# Design review: a minibinder against a tail assembly chaperone

The starting design is a helical minibinder of 68 residues, and the predictions cannot say with confidence where it sits on its target, a tail assembly chaperone.

Target sequence: MSNELDNVTSFEDRNVERFGGERRETKAPFRFQIGESPVFAVEEPDSDTVMDIEEAKTSRSILKLFLGDQYTEVADYLGPEHPDTLVDVIRAMSQHFGIFDGEAAMNRSQRRSRDRRRNGRR

Starting binder sequence: SILMILLEIMAPRYLKVFAKKYGVPTPSPEDQRNLAMSIYDEAQGKTSDEIFDLFLDAFERYREAKDQ

Predicted structure:
Amino acid sequence: MSNELDNVTSFEDRNVERFGGERRETKAPFRFQIGESPVFAVEEPDSDTVMDIEEAKTSRSILKLFLGDQYTEVADYLGPEHPDTLVDVIRAMSQHFGIFDGEAAMNRSQRRSRDRRRNGRR
Amino acid sequence: SILMILLEIMAPRYLKVFAKKYGVPTPSPEDQRNLAMSIYDEAQGKTSDEIFDLFLDAFERYREAKDQ
Repeated sequence: MSNELDNVTSFEDRNVERFGGERRETKAPFRFQIGESPVFAVEEPDSDTVMDIEEAKTSRSILKLFLGDQYTEVADYLGPEHPDTLVDVIRAMSQHFGIFDGEAAMNRSQRRSRDRRRNGRR
Repeated sequence: SILMILLEIMAPRYLKVFAKKYGVPTPSPEDQRNLAMSIYDEAQGKTSDEIFDLFLDAFERYREAKDQ
């Protein structure tokens, strides 16, 4: 008889929820033009980029994070445009990709509250 | 102002999460805008996470006013 179940296996191996690795439907690239520009296509940002966008302090920083290597070319087309055009592009991209995820922000807030809860209501 | 537009982008996403957490209806679009306006001055120069905390504080006051 072989021991098929071995409870000395790390409980982390048994209790670990696995995320990632599966193929997920990614959001379509966000496509836009500025006046007579070429069509730009922005791919869905990865989790690191999303977190950086959510921590950014200015719309220019957010734009740089979305566009990566395309930023300089896009900025050249944006320069002659009304300042609101920059904001409109950011709004549309963030809406398309679901940026400023409230669940992720709540998780970070709860962590901050746990740190402060050392004075705890007990 | 660019800050106000960012707050209006954040509001529906954050307030929906708050409403879900407390088991109450998501604030109306008018109330979402009023909540964003109420934190505008304090939000100046703040990070996204600091603004999230401002929204949460404003939402809790909004709830208390409604629950009288």

All structures and binding outcomes here are computational estimates, and none has been measured. Each round edits the binder and is judged against the parent, meaning the best design up to that point.

## Round 1: Y14R

Y14R replaces a tyrosine in binder helix 1 with a positively charged arginine. The parent's placement is too uncertain to give Y14 any partners. The edit is predicted to make the binder bind worse. The variant has no reliable pose either, so contacts cannot explain the loss, and Y14 stays.

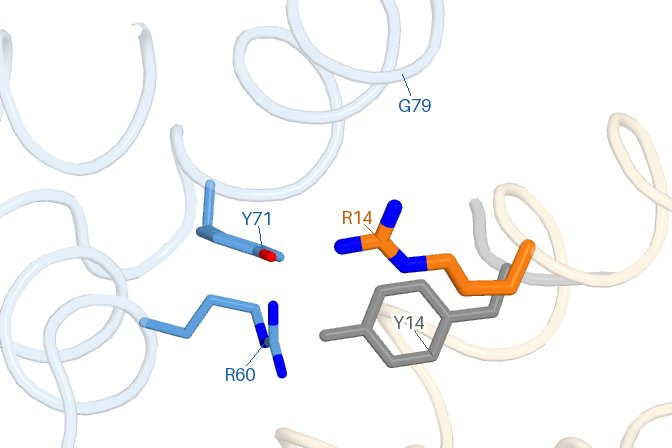
Y14R with the old binder laid onto the new pose, showing the old side chain in gray, the new one in orange and target residues R60, Y71 and G79 in blue. Here and below, any dashes link polar atoms that lie close in one sampled model; only those that persist from model to model count as bonds in the text.

## Round 2: M10K

M10K puts a charged lysine in place of a hydrophobic helix 1 methionine whose contacts are unknown. With M10K in place, the modelled binder engages the target less well than the parent. Its position remains unresolved. A preference for a nonpolar side chain here is possible, and the edit is dropped.

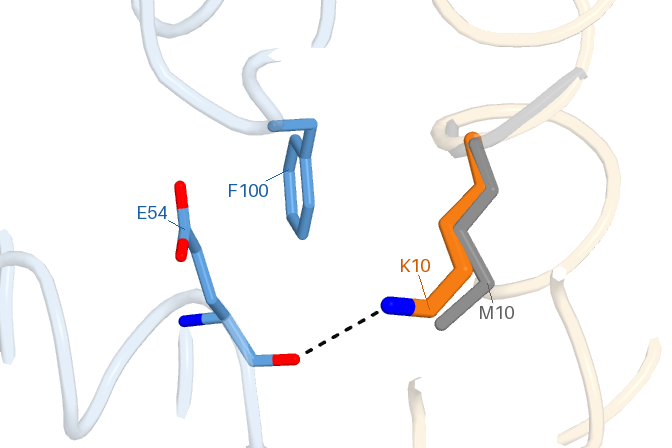
M10K near target E54 and F100, with the old binder laid onto the new pose.

## Round 3: F52Y

F52Y adds a hydroxyl to a phenylalanine in binder helix 3, again with no assignable partners. In the predictions, the variant underperforms the parent. No dependable interface emerges to show why the more polar ring is disfavored, and F52 is retained.

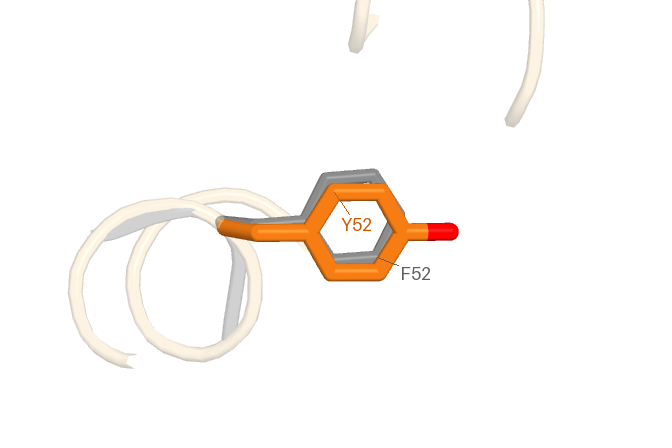
F52Y with the old binder laid onto the new pose and no target residue close enough to draw.

## Round 4: S48D

S48D exchanges a small, neutral serine in helix 3, also without known contacts, for a negatively charged aspartate. Built into the parent, the edit loosens predicted binding. The docking is still too uncertain to supply a reason, and the starting design remains the parent.

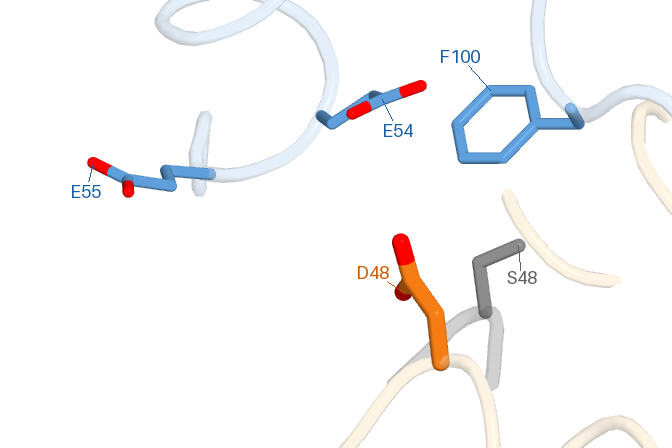
S48D alongside target E54, E55 and F100.

## Round 5: I2F

I2F swaps the isoleucine near the start of helix 1, which has no established partners, for a larger aromatic side chain. The computed effect on binding is strongly favorable. The binder now takes a well-defined pose, with F2 resting against target T58, S59 and I62. The ring probably covers this patch more fully than isoleucine can, anchoring the end of the helix. I2F is carried forward.

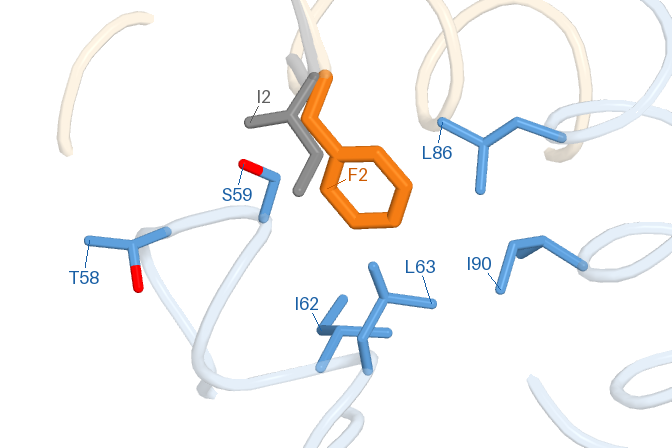
I2F among target T58, S59, I62, L63, L86 and I90, with the old binder laid onto the new pose.

## Round 6: D53E

D53E lengthens by one methylene a helix 3 acid that forms a salt bridge with target R112. The edit makes predicted binding much worse. E53 keeps the bridge and adds a hydrogen bond to target S109. Across the interface, however, binder R13 trades its contacts with target S94 and the R91 backbone for contacts with G98, while binder I9 reaches target F100. The extra length may shift the whole binder at the expense of R13. D53 stays.

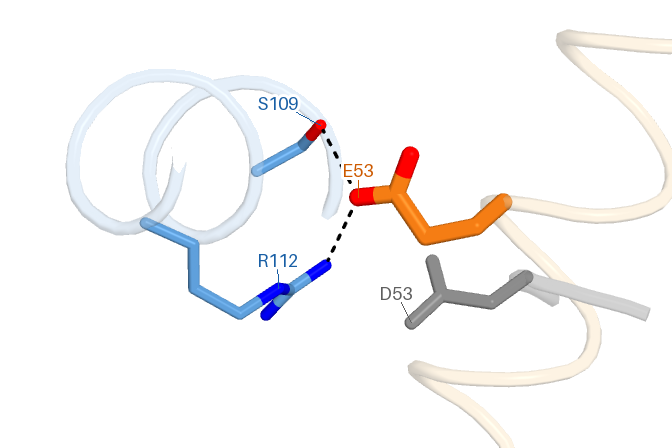
D53E facing target S109 and R112.

## Round 7: R13K

R13K keeps a positive charge in helix 1 but changes the group that carries it. R13 hydrogen-bonds to target S94 and the backbone of R91 and I99, and lies along S94 and Q95. With lysine there, the target is expected to be engaged far more poorly than by the parent. The binder can no longer be placed reliably. Lysine's amine probably cannot reproduce the spread of hydrogen bonds from arginine's flat guanidinium group, and the parent stands.

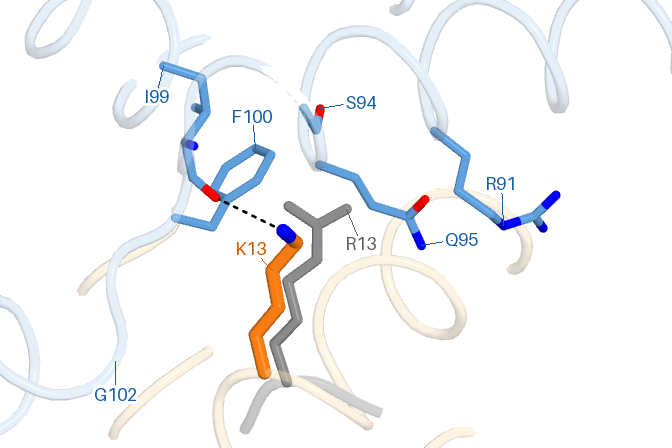
R13K amid target R91, S94, Q95, I99, F100 and G102.

## Round 8: M10Y

M10Y installs an aromatic ring where the helix 1 methionine leans on target F100. The variant falls far short of the parent in the predictions. Y10 still touches F100, so the contacts alone do not account for the drop. Flexible methionine may mould to that ring better than a rigid, bulkier tyrosine does. M10 is kept.

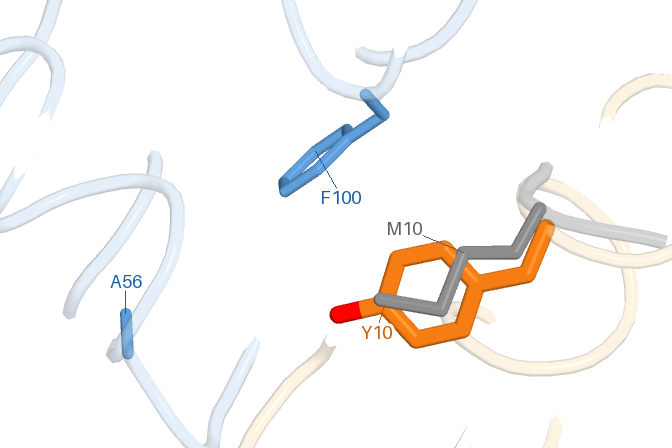
M10Y beside target A56 and F100.

## Round 9: D49Y

D49Y replaces a helix 3 aspartate that nestles against target R108 and R112 and forms salt bridges with them. The edit sharply loosens modelled binding. Y49 retains only packing against R108. Either the lost charge or the added bulk could be responsible, and this round cannot separate them. The edit is set aside.

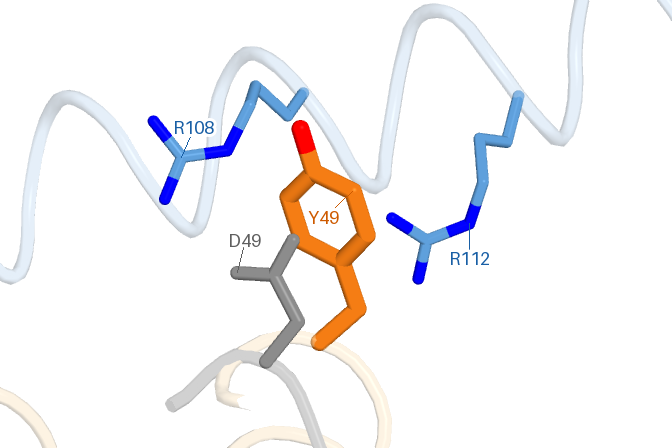
D49Y opposite target R108 and R112.

## Round 10: V17L

V17L enlarges a helix 1 valine that sits against target G102, E103 and M106. Its predicted effect on binding is strongly detrimental. L17 meets the same residues, and binder S48 even gains a hydrogen bond to the target E54 backbone, so the contacts offer no clear cause. The helices may approach too closely near the glycine to suit a longer side chain. V17 stays.

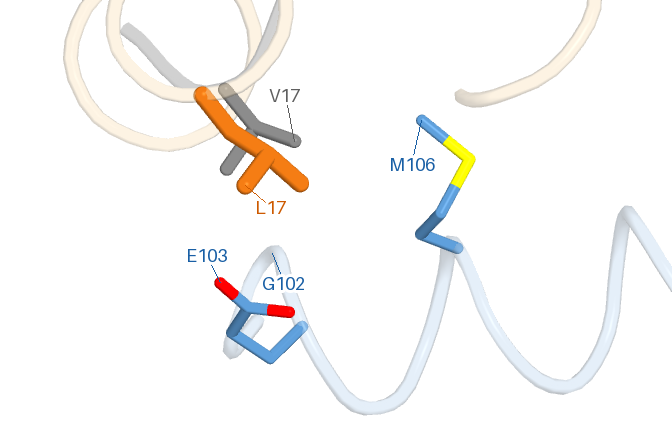
V17L against target G102, E103 and M106.

## Round 11: L6K

L6K turns a helix 1 leucine in contact with target F100 into lysine. The edit is predicted to make the binder bind better. K6 still lies against F100 and adds a hydrogen bond to the target E54 backbone, although binder I9 loses touch with target I90. Lysine appears to do double duty, its hydrocarbon stem standing in for leucine while its amine reaches a carbonyl. The parent becomes I2F/L6K.

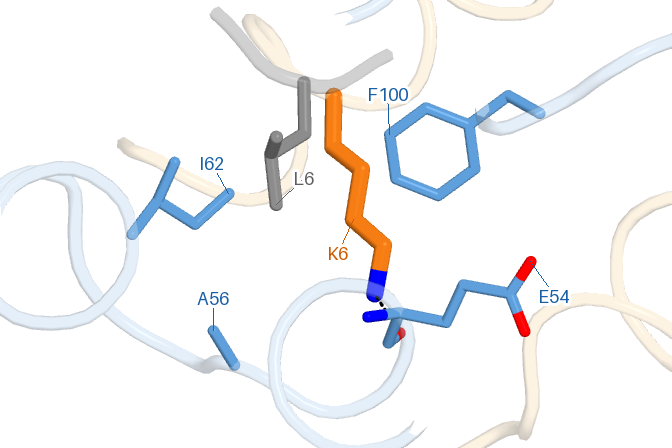
L6K with target E54, A56, I62 and F100.

## Round 12: D49G

D49G removes the helix 3 side chain that pairs with target R108 and R112. With glycine in place, the modelled binder engages the target about as well as the parent. The salt bridges vanish, but the G49 backbone hydrogen-bonds to R112. New hydrogen bonds also link binder K6 to the target A56 backbone and binder S48 to target E55, and these may compensate. The charge thus seems dispensable, which points to bulk as the likelier problem with tyrosine. D49G is not adopted.

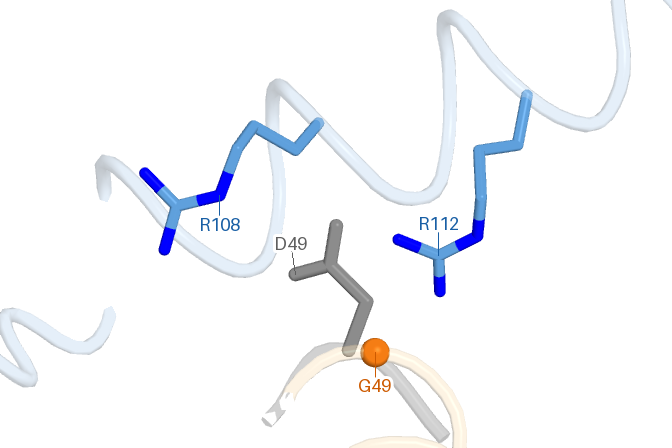
D49G next to target R108 and R112.

## Round 13: F52L

F52L substitutes a smaller aliphatic side chain for the helix 3 ring that spans target A105, M106 and S109. The variant is computed to underperform the parent. L52 reaches only A105. The K6 and S48 hydrogen bonds seen with D49G appear here too, but apparently cannot make up for the reduced coverage of the target helix. F52 is retained.

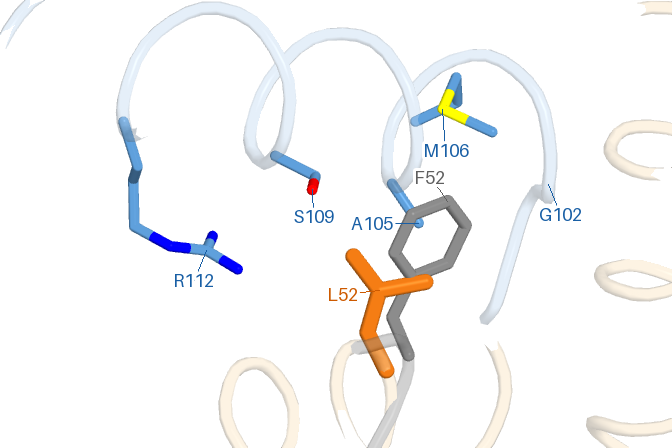
F52L over target G102, A105, M106, S109 and R112.

## Round 14: Y14R

Y14R is now made in a parent where the helix 1 tyrosine lies over target G102 and A105. In this setting, the edit greatly weakens predicted binding. The variant has no trustworthy pose from which to read contacts. Glycine and alanine offer a flat, uncharged surface that probably suits a ring better than a flexible cation. The parent is unchanged.

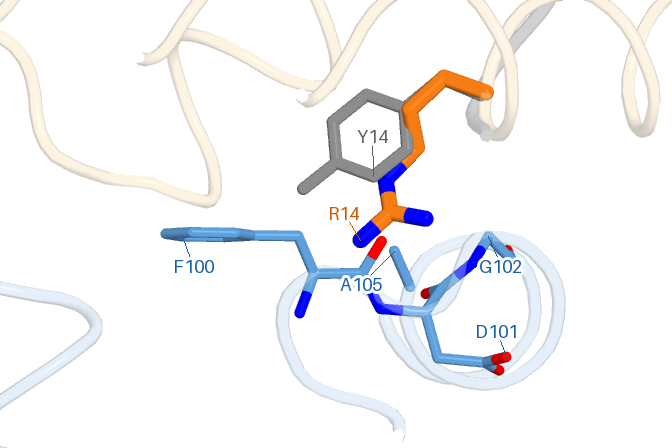
Y14R near target F100, D101, G102 and A105, with the variant laid onto the earlier design's pose.

## Round 15: I5D

I5D places a short acid at a helix 1 position where isoleucine touches target V87. The computed effect on binding is favorable. D5 still touches V87 and finds no new partner. Elsewhere, binder K6 hydrogen-bonds to the target A56 backbone, binder I9 meets target F100, and the binder S48 backbone bonds to target E55. The smaller side chain may let the binder settle more closely, though similar hydrogen bonds accompany D49G and F52L without a gain. The parent becomes I2F/I5D/L6K.

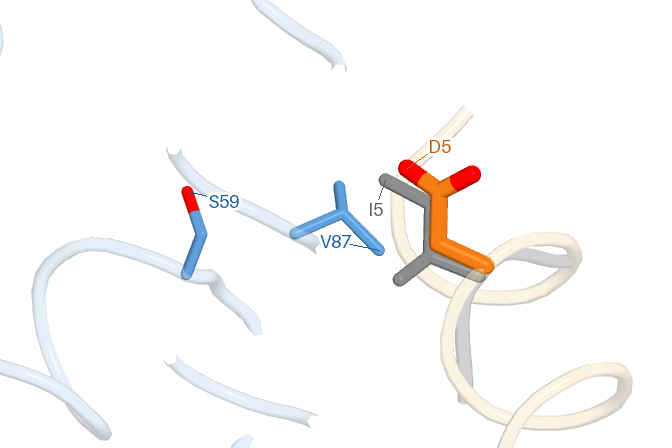
I5D near target S59 and V87.

## Round 16: D49Y

D49Y is applied to the updated parent, in which D49 forms salt bridges with target R108 and R112 and also bonds to R112 through its backbone. The edit makes the binder bind far worse in the predictions. Y49 touches only R108. Binder I9 and Y14 part from target F100 and binder D53 loses its bond to target S109, while binder F2 picks up target I90. Such distant changes suggest that the ring levers the binder out of position. D49 stays.

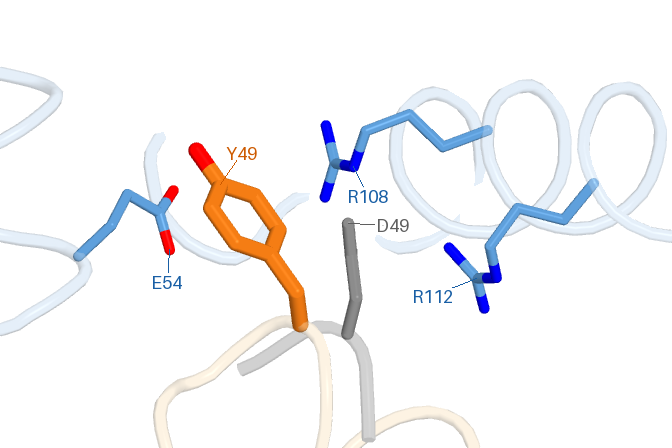
D49Y with target E54, R108 and R112.

## Round 17: I9L

I9L moves the branch point of a helix 1 side chain that contacts target R91 and F100. With leucine there, predicted engagement is much poorer than the parent's. L9 touches I90 and R91 but leaves F100. Binder R13 slips toward target G98, giving up S94 and the R91 backbone much as it does with D53E. Isoleucine's shape probably helps keep R13 aligned with its partners, and the edit is dropped.

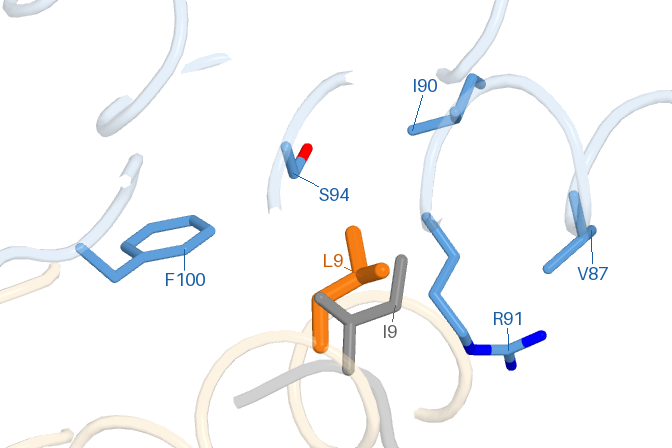
I9L among target V87, I90, R91, S94 and F100.

## Round 18: D53N

D53N substitutes a neutral amide of similar size for the helix 3 acid, which hydrogen-bonds to target S109 and pairs with R112. The modelled variant underperforms the parent by a wide margin. Its placement on the target becomes uncertain. Together with D53E, this suggests that the position depends on both negative charge and short reach. D53 is kept.

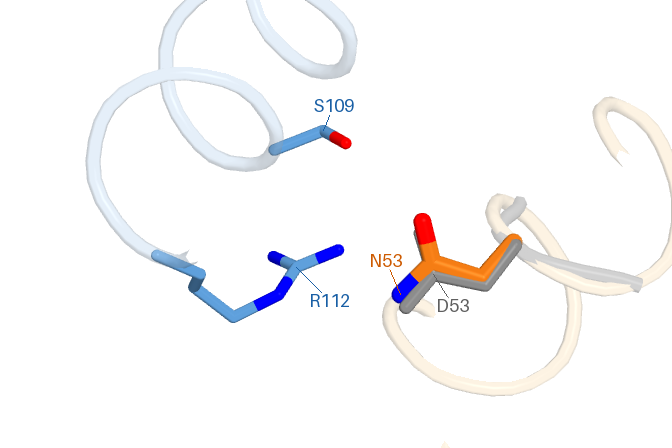
D53N beside target S109 and R112, with the variant laid onto the earlier design's pose.

## Round 19: R13K

R13K is tried in a parent whose arginine hydrogen-bonds to target S94, Q95 and the backbone of R91 and I99, while resting on S94, Q95 and F100. The edit loosens predicted binding. This time a pose survives, but K13 holds only the I99 backbone bond and the F100 contact. Binder K20 gains a salt bridge to target E103, whereas binder Y14 leaves target A105 and binder S48 loses its side-chain bond to target E55. Charge alone again seems unable to replace arginine's geometry, and R13 stays.

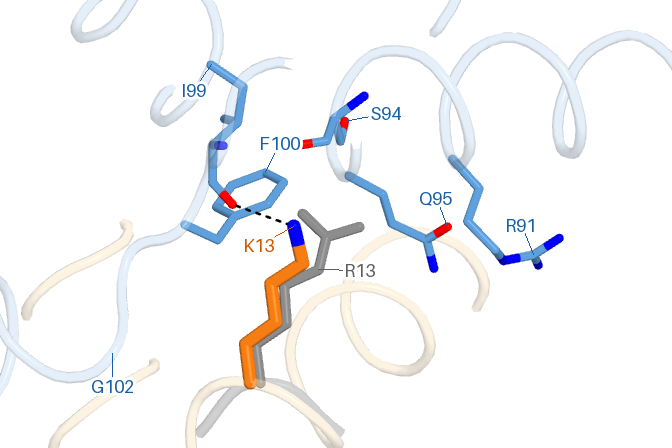
R13K surrounded by target R91, S94, Q95, I99, F100 and G102.

## The resulting design: I2F/I5D/L6K

The best design overall carries I2F/I5D/L6K. It is predicted to bind far better than the start, through a confidently modelled interface on helices 1 and 3.

Final binder sequence: SFLMDKLEIMAPRYLKVFAKKYGVPTPSPEDQRNLAMSIYDEAQGKTSDEIFDLFLDAFERYREAKDQ

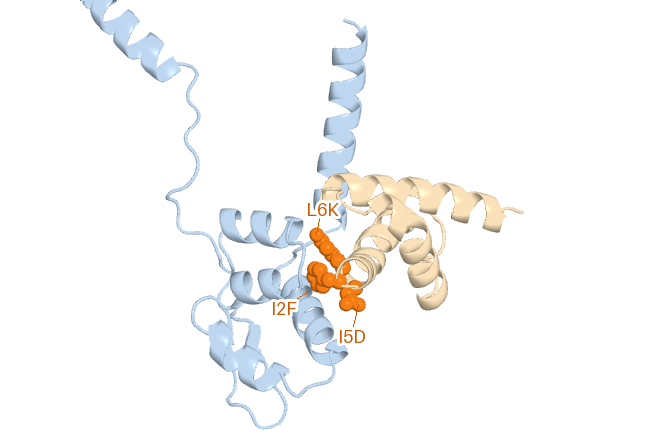
The whole final complex, with the target in pale blue, the binder in pale orange and the I2F/I5D/L6K side chains as orange spheres.

## What this target wants from a binder

The predictions favor an interface carried largely by binder helix 1. An aromatic ring at position 2, against target K57, T58, S59 and I62, brings the largest gain. Position 5 does better with aspartate than isoleucine, and position 6 suits a lysine that reaches the backbone of target E54 and A56. Target F100 is surrounded by binder K6, I9, M10, R13 and Y14. Here the models prefer isoleucine at 9, flexible methionine at 10, arginine at 13 for its hydrogen bonds, and tyrosine at 14. Further along, a compact valine at 17 joins binder F18 and K21, both untested, against target M106.

On binder helix 3, the predictions favor phenylalanine at 52 across target A105, M106 and S109, and a short acid at 53 facing target R112. Serine at 48 bonds to target E55 and is preferred to aspartate, though that comparison comes only from the unplaced starting design. Position 49 accepts aspartate or glycine.

The changes to avoid, on this computed evidence, are added bulk at binder positions 10, 17 and 49, positive charge at 10 and 14, and a smaller or more polar side chain at 52. Conservative swaps deserve equal caution: I9L, R13K, V17L, D53E and D53N all weaken predicted binding, which suggests that this surface selects for side-chain length and shape as well as chemical class.